Target, a tetratricopeptide repeat-containing protein from Filimonas: MKNTARFQHAFEAANDNNNHEAAIELYNLEIINDPNNYVAWNNRGISRVQLGIEQENRDLILDGISDFRKALEIADKNSIKGHDNAEANLEWANKILTDFD

Starting nanobody: QVQLVESGGGLVQAGDSLRLACAASGITSKIYAMGWFRQAPGKEREYIARISRRNGSTYYADSVKGRYTISRDNAKNTAYLQMNSLKPEDTANYYCAARVITTSGGRLGLRRYWGQGTQVTVSS

Backbone model:
């Protein structure tokens, strides 16, 4: 799977600039261009959870959980093994929701 | 990356009140919950209260429920523990903790940061 310039810009927005709103928009475009890019789904999920915590918005955290589930679905269909960030992320996101009571 | 400093401990009489504060600094935008633990000599550390970032929802252990109130000031990144009707059994070292979401590459993580503790001693 090759990363596009758009994917790289999304990654930098989230990880270098802590700009999760910009990262989500760029991942949206990447997912439209390649809906099977499970890394884009996973990374949008991360930015949605981060933004949800910052904004105290439970629905954004749920949207991130949905993204992790989609990433897992795609990875399973393509027999990708040995590296399952989306499963770990799903577990952590559910724990974060518990603290939102 | 997150530092916690407790204050407000001391020596008080049974029946008195005391207010602890825990000031957080560093990368505080990623804190999603703050809480208090206590440890009396010879006993295991006890989880006594938590306040979440969202809506200020709270948890209290049965041992302090009704006597302790946790609150926070999100703008100051400070959590407070109001302790009323103190008993000698409340004597302990009180620790603040913060739960922080971390991210690295494609992974979320949870990290807990601890303060150094502040001593509360309640005499009869």
């Amino acid at each position: 799977m090759k990363n596009t310039a758009r994917f790289q810009h999304a990654f930098e927005a989230a990880n270098d600039n802590n700009n999760h709103e910009a990262a989500i928009e760029l991942y949206n475009l990447e997912i439209i261009n390649d809906p099977n890019n499970y890394v884009a789904w996973n990374n949008r999920g991360i930015s949605r959870v981060q933004l949800g915590i910052e904004q105290e918005n439970r629905d954004l955290i749920l949207d991130g959980i949905s993204d992790f589930r989609k990433a897992l679905e795609i990875a399973d269909k393509n027999s990708i093994k040995g590296h399952d960030n989306a499963e770990a992320n799903l577990e952590w996101a559910n724990k974060i929701l518990t603290d939102f009571d | 990356q997150v530092q916690l400093v407790e204050s407000g401990g001391g020596l008080v009489q049974a029946g008195d009140s005391l207010r602890l504060a825990c000031a957080a600094s560093g990368i505080t935008s990623k804190i999603y919950a703050m809480g208090w633990f206590r440890q009396a000599p010879g006993k295991e550390r006890e989880y006594i209260a938590r306040i979440s970032r969202r809506n200020g929802s709270t948890y209290y252990a049965d041992s302090v429920k009704g006597r302790y109130t946790i609150s926070r000031d999100n703008a100051k990144n400070t959590a407070y523990l109001q302790m009323n009707s103190l008993k000698p059994e409340d004597t302990a070292n009180y620790y603040c903790a913060a739960r922080v979401i971390t991210t690295s590459g494609g992974r979320l993580g949870l990290r807990r940061y601890w303060g150094q503790g502040t001593q509360v001693t309640v005499s009869s």

The site is mostly helical. Target Ile46, Val49, Ile53, Phe68, Trp92, Ile96 and Phe100 offer hydrophobic surface, bordered by Asn42, Asn85, Asn89, Asp99 and the loop residue Glu56. The binder's CDR3 lies along the helices, CDR1 meets Ile96 and Asp99, and CDR2 reaches Glu56.

Numbering runs sequentially along each chain, without an antibody scheme. All mutations are in the binder, and each step is compared with the parent, the best design so far. Nothing here is measured: the structures are predicted, and each effect comes from comparing how the modelled interfaces score.

## Step 1: K30Y/S57M/G106Y

Binder Lys30 grazes target Asn18 and Gln50, Ser57 grazes target Asp99 to Asp101, and the Gly106 backbone hydrogen-bonds to target Asn42 and Asn89. The variant scores below the parent. It has no reliable pose, so the cost of these larger side chains cannot be localized.

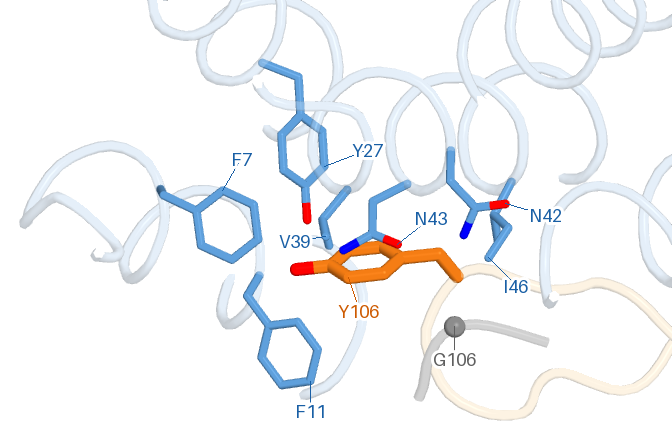
G106Y on the parent's pose near target Asn42, Asn43 and Ile46, with the old side chain gray, the new one orange and target residues blue. These views use one predicted model apiece and draw its polar contacts as dashes; the text goes by what most predictions agree on, which may be fewer bonds.

## Step 2: A33L/R54K/I101M

Binder Ala33 has no steady contact, Arg54 rests on target Arg58 and Phe100, and Ile101 on target Ile53 and Ile96. The mutations are expected to reduce affinity. The model cannot place this variant confidently, leaving the cause open.

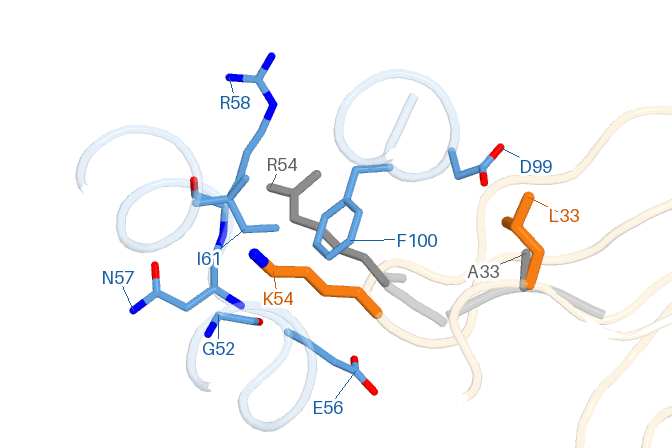
R54K and A33L on the parent's pose near target Arg58, Asp99 and Phe100.

## Step 3: K30R/R53K/L108T

Binder Lys30 is peripheral, while Arg53 forms a salt bridge with target Glu56. Leu108 sits against target Ile46, Val49, Phe68 and Asn89. This set scores below the parent, with an uncertain pose. Both basic swaps keep their charge, so one suspect is threonine, which is small and polar for that hydrophobic patch.

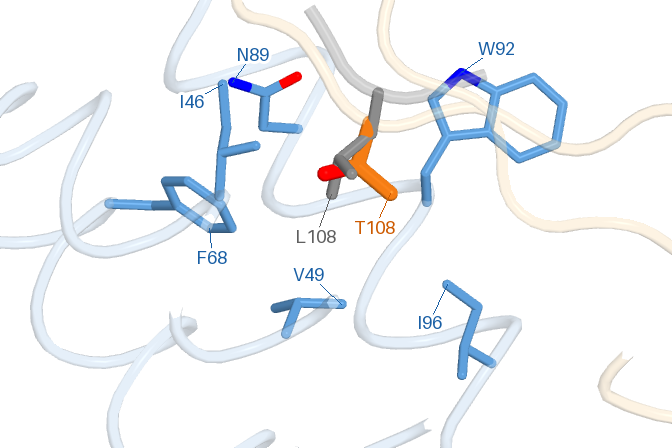
L108T on the parent's pose among target Ile46, Val49 and Phe68.

## Step 4: S52L/N55L/L110V

In the binder's CDR2, Ser52 hydrogen-bonds to the backbone of target Asp99 and Asn55 has no lasting partner. In CDR3, Leu110 leans on target Trp92. Together the mutations are expected to enhance affinity greatly, and all three carry forward.

Leu52 now lies against target Glu56 and Phe100, Leu55 meets Glu56 through packing and a backbone hydrogen bond, and Val110 spans target Trp92 and Ile96. Binder Tyr32 gains target Phe100 and Leu108 gains Trp92. Better hydrophobic coverage probably outweighs the loss of binder Arg53's salt bridge and Arg54's packing.

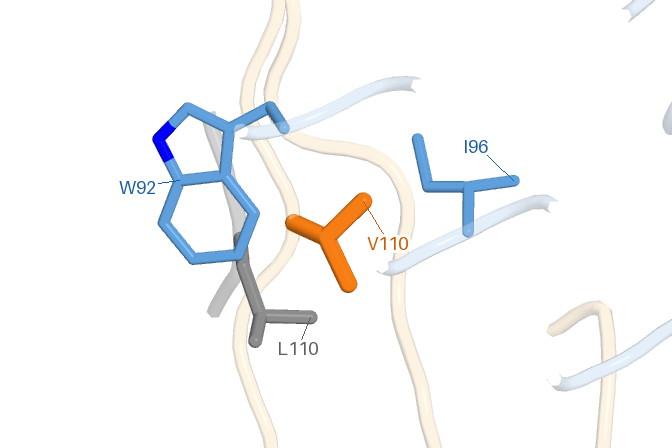
L110V beside target Trp92 and Ile96.

## Step 5: Y32R/R54N/R107Q

Binder Tyr32 covers target Ile53 and Phe100 and hydrogen-bonds to Asp99. The Arg54 backbone bonds to target Glu56, and Arg107 engages target Asp84 and Asn85. The variant scores far below the parent and has no dependable pose. Losing the aromatic ring or the salt bridge to Asp84 could each contribute.

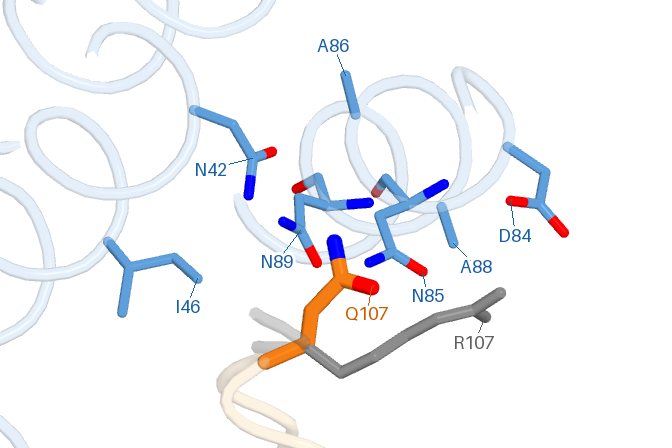
R107Q on the parent's pose near target Asp84 and Asn85.

## Step 6: Y32K/R53N/G105H

Besides Tyr32, this changes binder Arg53, now only brushing target Glu56, and Gly105, whose backbone bonds to target Asn15. A large drop in affinity is expected. The pose is unresolved, but lysine seems a poor substitute for a ring lying on hydrophobic surface.

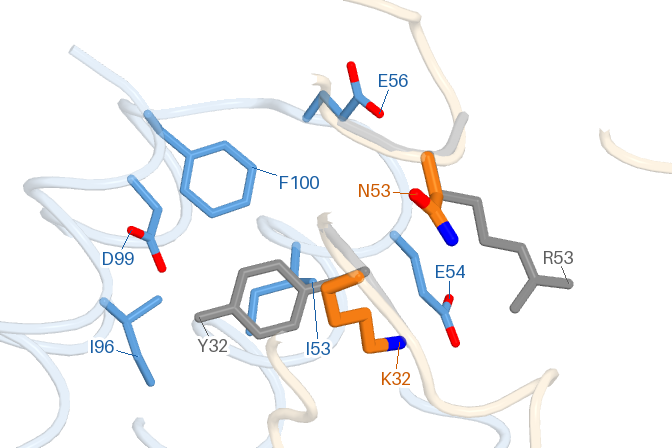
Y32K and R53N on the parent's pose near target Ile53, Glu56 and Phe100.

## Step 7: R53F/R99H/G106R

Binder Arg53 contributes little contact, Arg99 pairs with target Asp99, and Gly106 bonds to target Asn42 and Asn89. The result falls far below the parent, without a trustworthy pose. Histidine, shorter and mostly neutral, would struggle to keep the salt bridge.

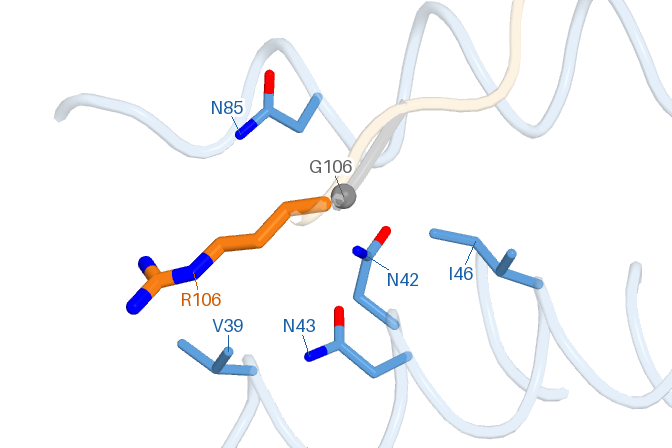
G106R near target Asn42, Asn43 and Asn85.

## Step 8: Y32R/G56S/S104G

Binder Tyr32 lies across target Ile53, Asp99 and Phe100, while Gly56 and Ser104 only skim target Glu56 and Asn15, respectively. The mutations are expected to reduce affinity sharply. No clear pose emerges. The tyrosine is the likeliest loss, although moving glycines could also alter the loops.

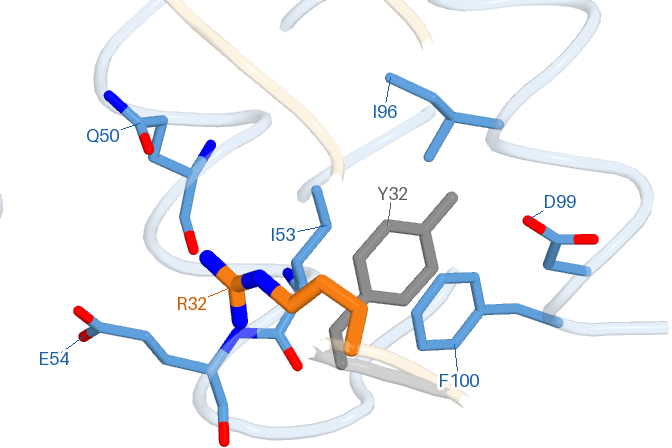
Y32R on the parent's pose near target Ile53, Asp99 and Phe100.

## Step 9: A33V/R54S/T103V

Binder Ala33 lacks a partner, Arg54 bonds to target Glu56 through its backbone, and Thr103 rests on target Gln50. This variant scores above the parent and replaces it.

Val33 reaches target Asp99, and Val103 contacts target Ile46 as well as Gln50, plausibly helped by trading a hydroxyl for a methyl. Ser54 hydrogen-bonds to the backbone of target Glu54, while binder Gly56 and Ser57 gain backbone bonds to target Glu56. The small serine may let CDR2 settle closer, though no mutation is tested alone.

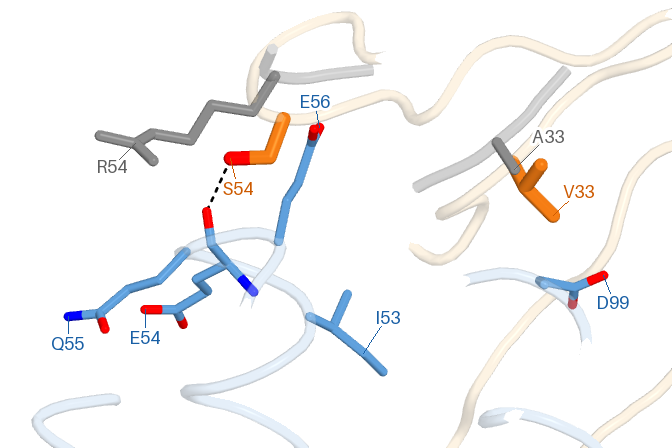
R54S and A33V with target Glu54, Glu56 and Asp99.

## Step 10: R99L/G106Y/R107K

Binder Arg99 holds target Asp99 and the Lys95 backbone. Gly106 bonds to target Asn42, Asn85 and Asn89, and Arg107 to Asn85. Affinity is expected to fall steeply.

Tyr106 adds packing against target Phe11, Val39 and Asn43, but Leu99 has no steady contact and Lys107 only light ones. The new packing apparently cannot repay the arginines' lost polar interactions.

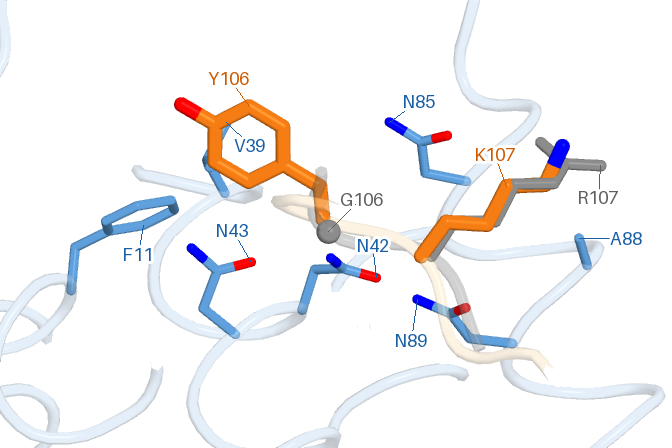
G106Y and R107K with target Phe11, Val39, Asn43 and Asn85.

## Step 11: Y32R/L55Y/R112W

Binder Tyr32 now also covers target Ile96, Leu55 sits on target Glu56, and Arg112 grazes target Asp99. The variant scores far below the parent, and its placement is uncertain. Y32R has now fared badly with different companions, which strengthens the suspicion against it.

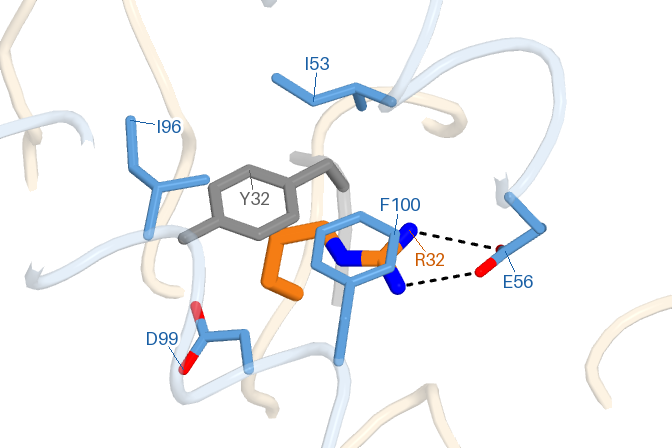
Y32R near target Ile53, Ile96, Asp99 and Phe100.

## Step 12: R53W/V100T/I101L

Binder Arg53 brushes target Glu56, Val100 has no steady contact, and Ile101 lies on target Ile53 and Ile96. These mutations are expected to enhance affinity, and they join the parent.

The contacts do not explain why. Trp53 and Leu101 touch the target only lightly and Thr100 has no stable partner, although binder Leu55 gains packing on target Gln55.

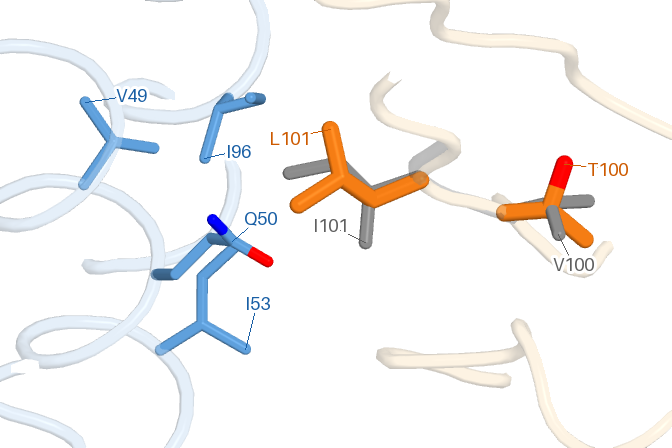
I101L and V100T near target Gln50, Ile53 and Ile96.

## Step 13: Y32E/R99E/G109A

Binder Tyr32 and Arg99 both engage target Asp99, while Gly109 skims target Trp92. The score is far below the parent's, with no convincing pose. Placing carboxylates beside an aspartate probably turns attraction into repulsion.

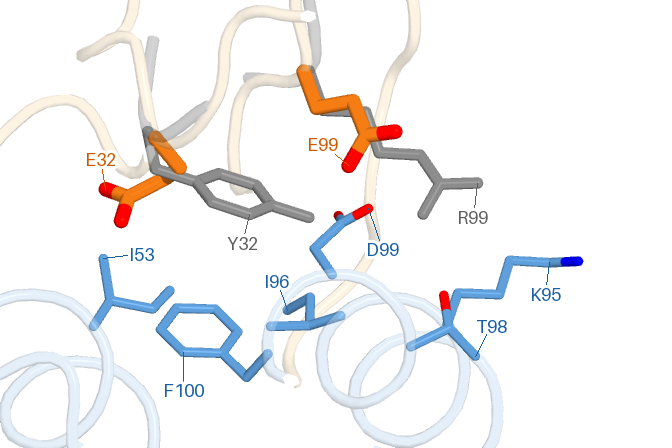
Y32E and R99E on the parent's pose around target Ile96 and Asp99.

## Step 14: L52N/S57F/R99K

Binder Leu52 contacts target Glu56 and Phe100, Ser57 hydrogen-bonds to Glu56, and Arg99 bridges target Asp99 and the Lys95 backbone. The changes are expected to reduce affinity.

Asn52 finds hydrogen bonds to target Ile53 and Glu56 but gives up Phe100. Phe57 merely rests on Glu56, and Lys99 keeps the salt bridge without the Lys95 bond. Each replacement seems to do only part of the original job.

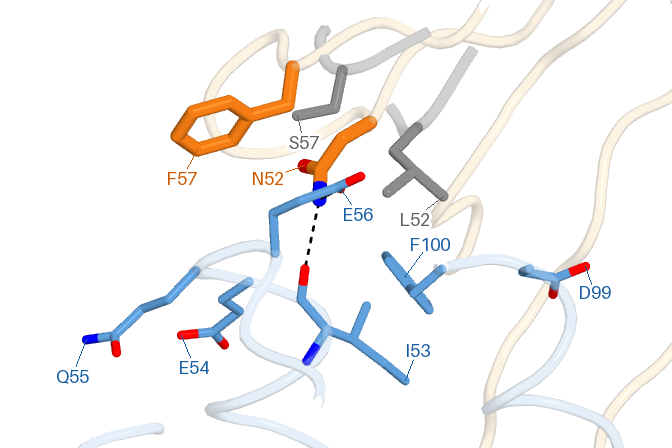
L52N and S57F near target Ile53, Glu56 and Phe100.

## Step 15: Y32L/G56Q/R112Y

Binder Tyr32 spans target Ile53, Ile96, Asp99 and Phe100. Gly56 makes a backbone bond to target Glu56, and Arg112 lightly touches Asp99. This variant scores below the parent.

Gln56 keeps the backbone bond, and Tyr112 grazes target Trp92 and Lys95. Leu32 retains the isoleucines but loses Asp99 and Phe100, suggesting that hydrophobicity alone cannot replace tyrosine's reach and hydroxyl.

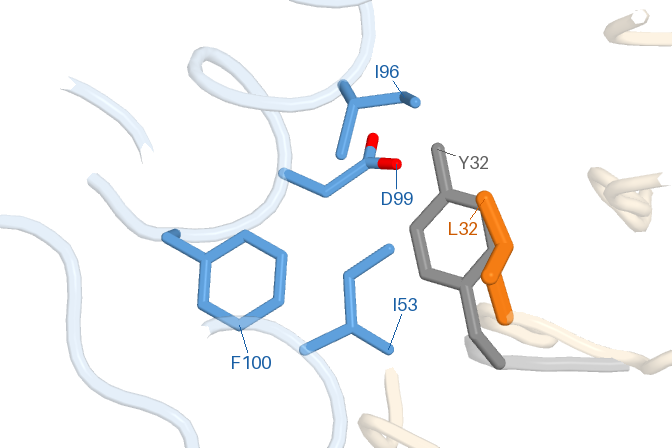
Y32L with target Ile53, Ile96, Asp99 and Phe100.

## Step 16: Y59N/G106M/R112Y

Binder Tyr59 and Arg112 skim target Asp101 and Asp99, respectively, and Gly106 bonds to target Asn42 and Asn89. Predicted affinity is essentially unchanged, so the parent stays.

Asn59 bonds to the Asp101 backbone, Tyr112 meets target Trp92, and Met106 keeps the backbone bonds while contacting target Val39. Lost hydrogen bonds from binder Arg99 and Gly105 may offset these gains. Position 106 can evidently accommodate a side chain.

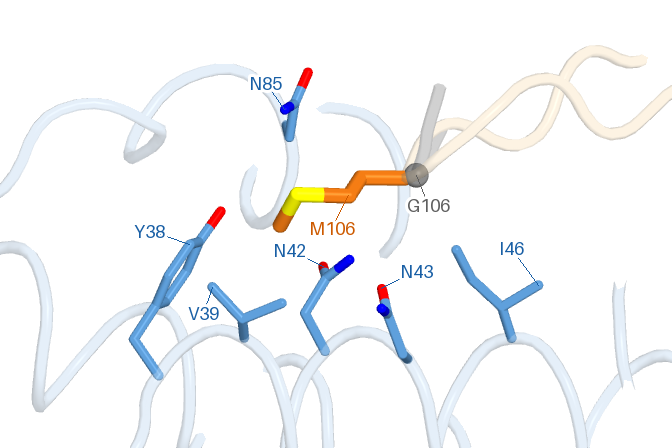
G106M beside target Val39 and Asn42.

## Step 17: L55H/G56R/L101Y

Binder Leu55 lies on target Gln55 and Glu56, Gly56 bonds to Glu56, and Leu101 grazes target Gln50, Ile53 and Ile96. Affinity is expected to decline.

His55 adds a bond to the target Glu54 backbone, Arg56 keeps the backbone bond without forming a salt bridge, and Tyr101 settles on Gln50 and Ile53. These contacts do not account for the decline.

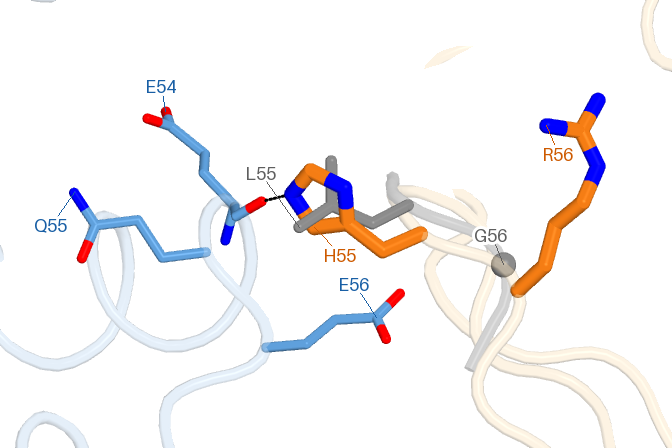
L55H and G56R with target Glu54, Gln55 and Glu56.

## Step 18: V33H/G106N/R107H

Binder Val33 brushes target Asp99, Gly106 bonds to target Asn42 and Asn89, and Arg107 holds target Asn85. The variant scores far below the parent and cannot be placed reliably. Histidine may lack the reach to Asn85, but the other mutations could share the cost.

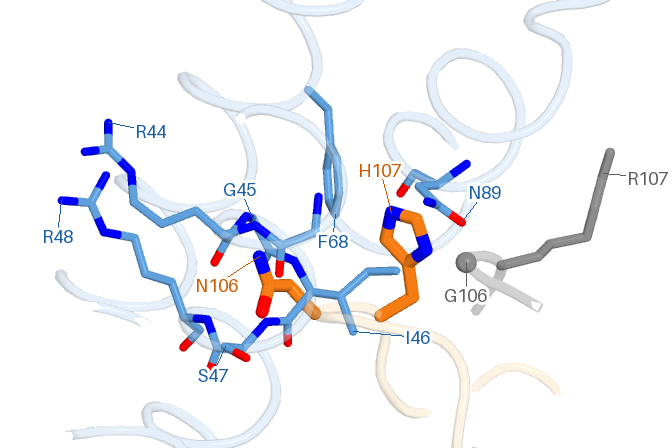
R107H and G106N on the parent's pose near target Asn43, Ile46 and Asn89.

## The resulting design

The best design comes from step 12 and combines S52L/N55L/L110V, A33V/R54S/T103V and R53W/V100T/I101L. It scores far above the start, with a confidently predicted interface.

Final nanobody: QVQLVESGGGLVQAGDSLRLACAASGITSKIYVMGWFRQAPGKEREYIARILWSLGSTYYADSVKGRYTISRDNAKNTAYLQMNSLKPEDTANYYCAARTLTVSGGRLGVRRYWGQGTQVTVSS

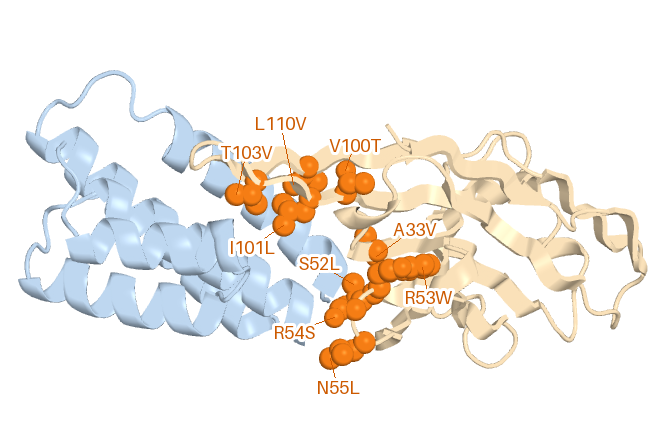
The final complex, with the target pale blue, the binder pale orange and side chains that differ from the start as orange spheres.

Because mutations always come in groups, preferences at single positions are inferences. The predictions favor aliphatic side chains on the target's hydrophobic surface: binder Leu108 against Ile46, Phe68 and Trp92, Val110 against Trp92 and Ile96, Val103 against Ile46, and Leu52 against Phe100. At binder position 32 they favor tyrosine, which covers that surface while hydrogen-bonding to target Asp99.

Along the polar border, they favor binder Arg99 for target Asp99 and Lys95, and Arg107 for target Asn85. Target Glu56 is well served by backbone hydrogen bonds from a CDR2 bearing Ser54, Leu55, Gly56 and Ser57, with no salt bridge needed. The binder's backbone at 106 and 108 should stay within reach of target Asn42 and Asn89.

The predictions argue against charge at binder position 32, against replacing Arg99 or Arg107 even with lysine, and against polar substitutes for Leu52 or Leu108. Added bulk is no dependable gain, even when it creates new contacts.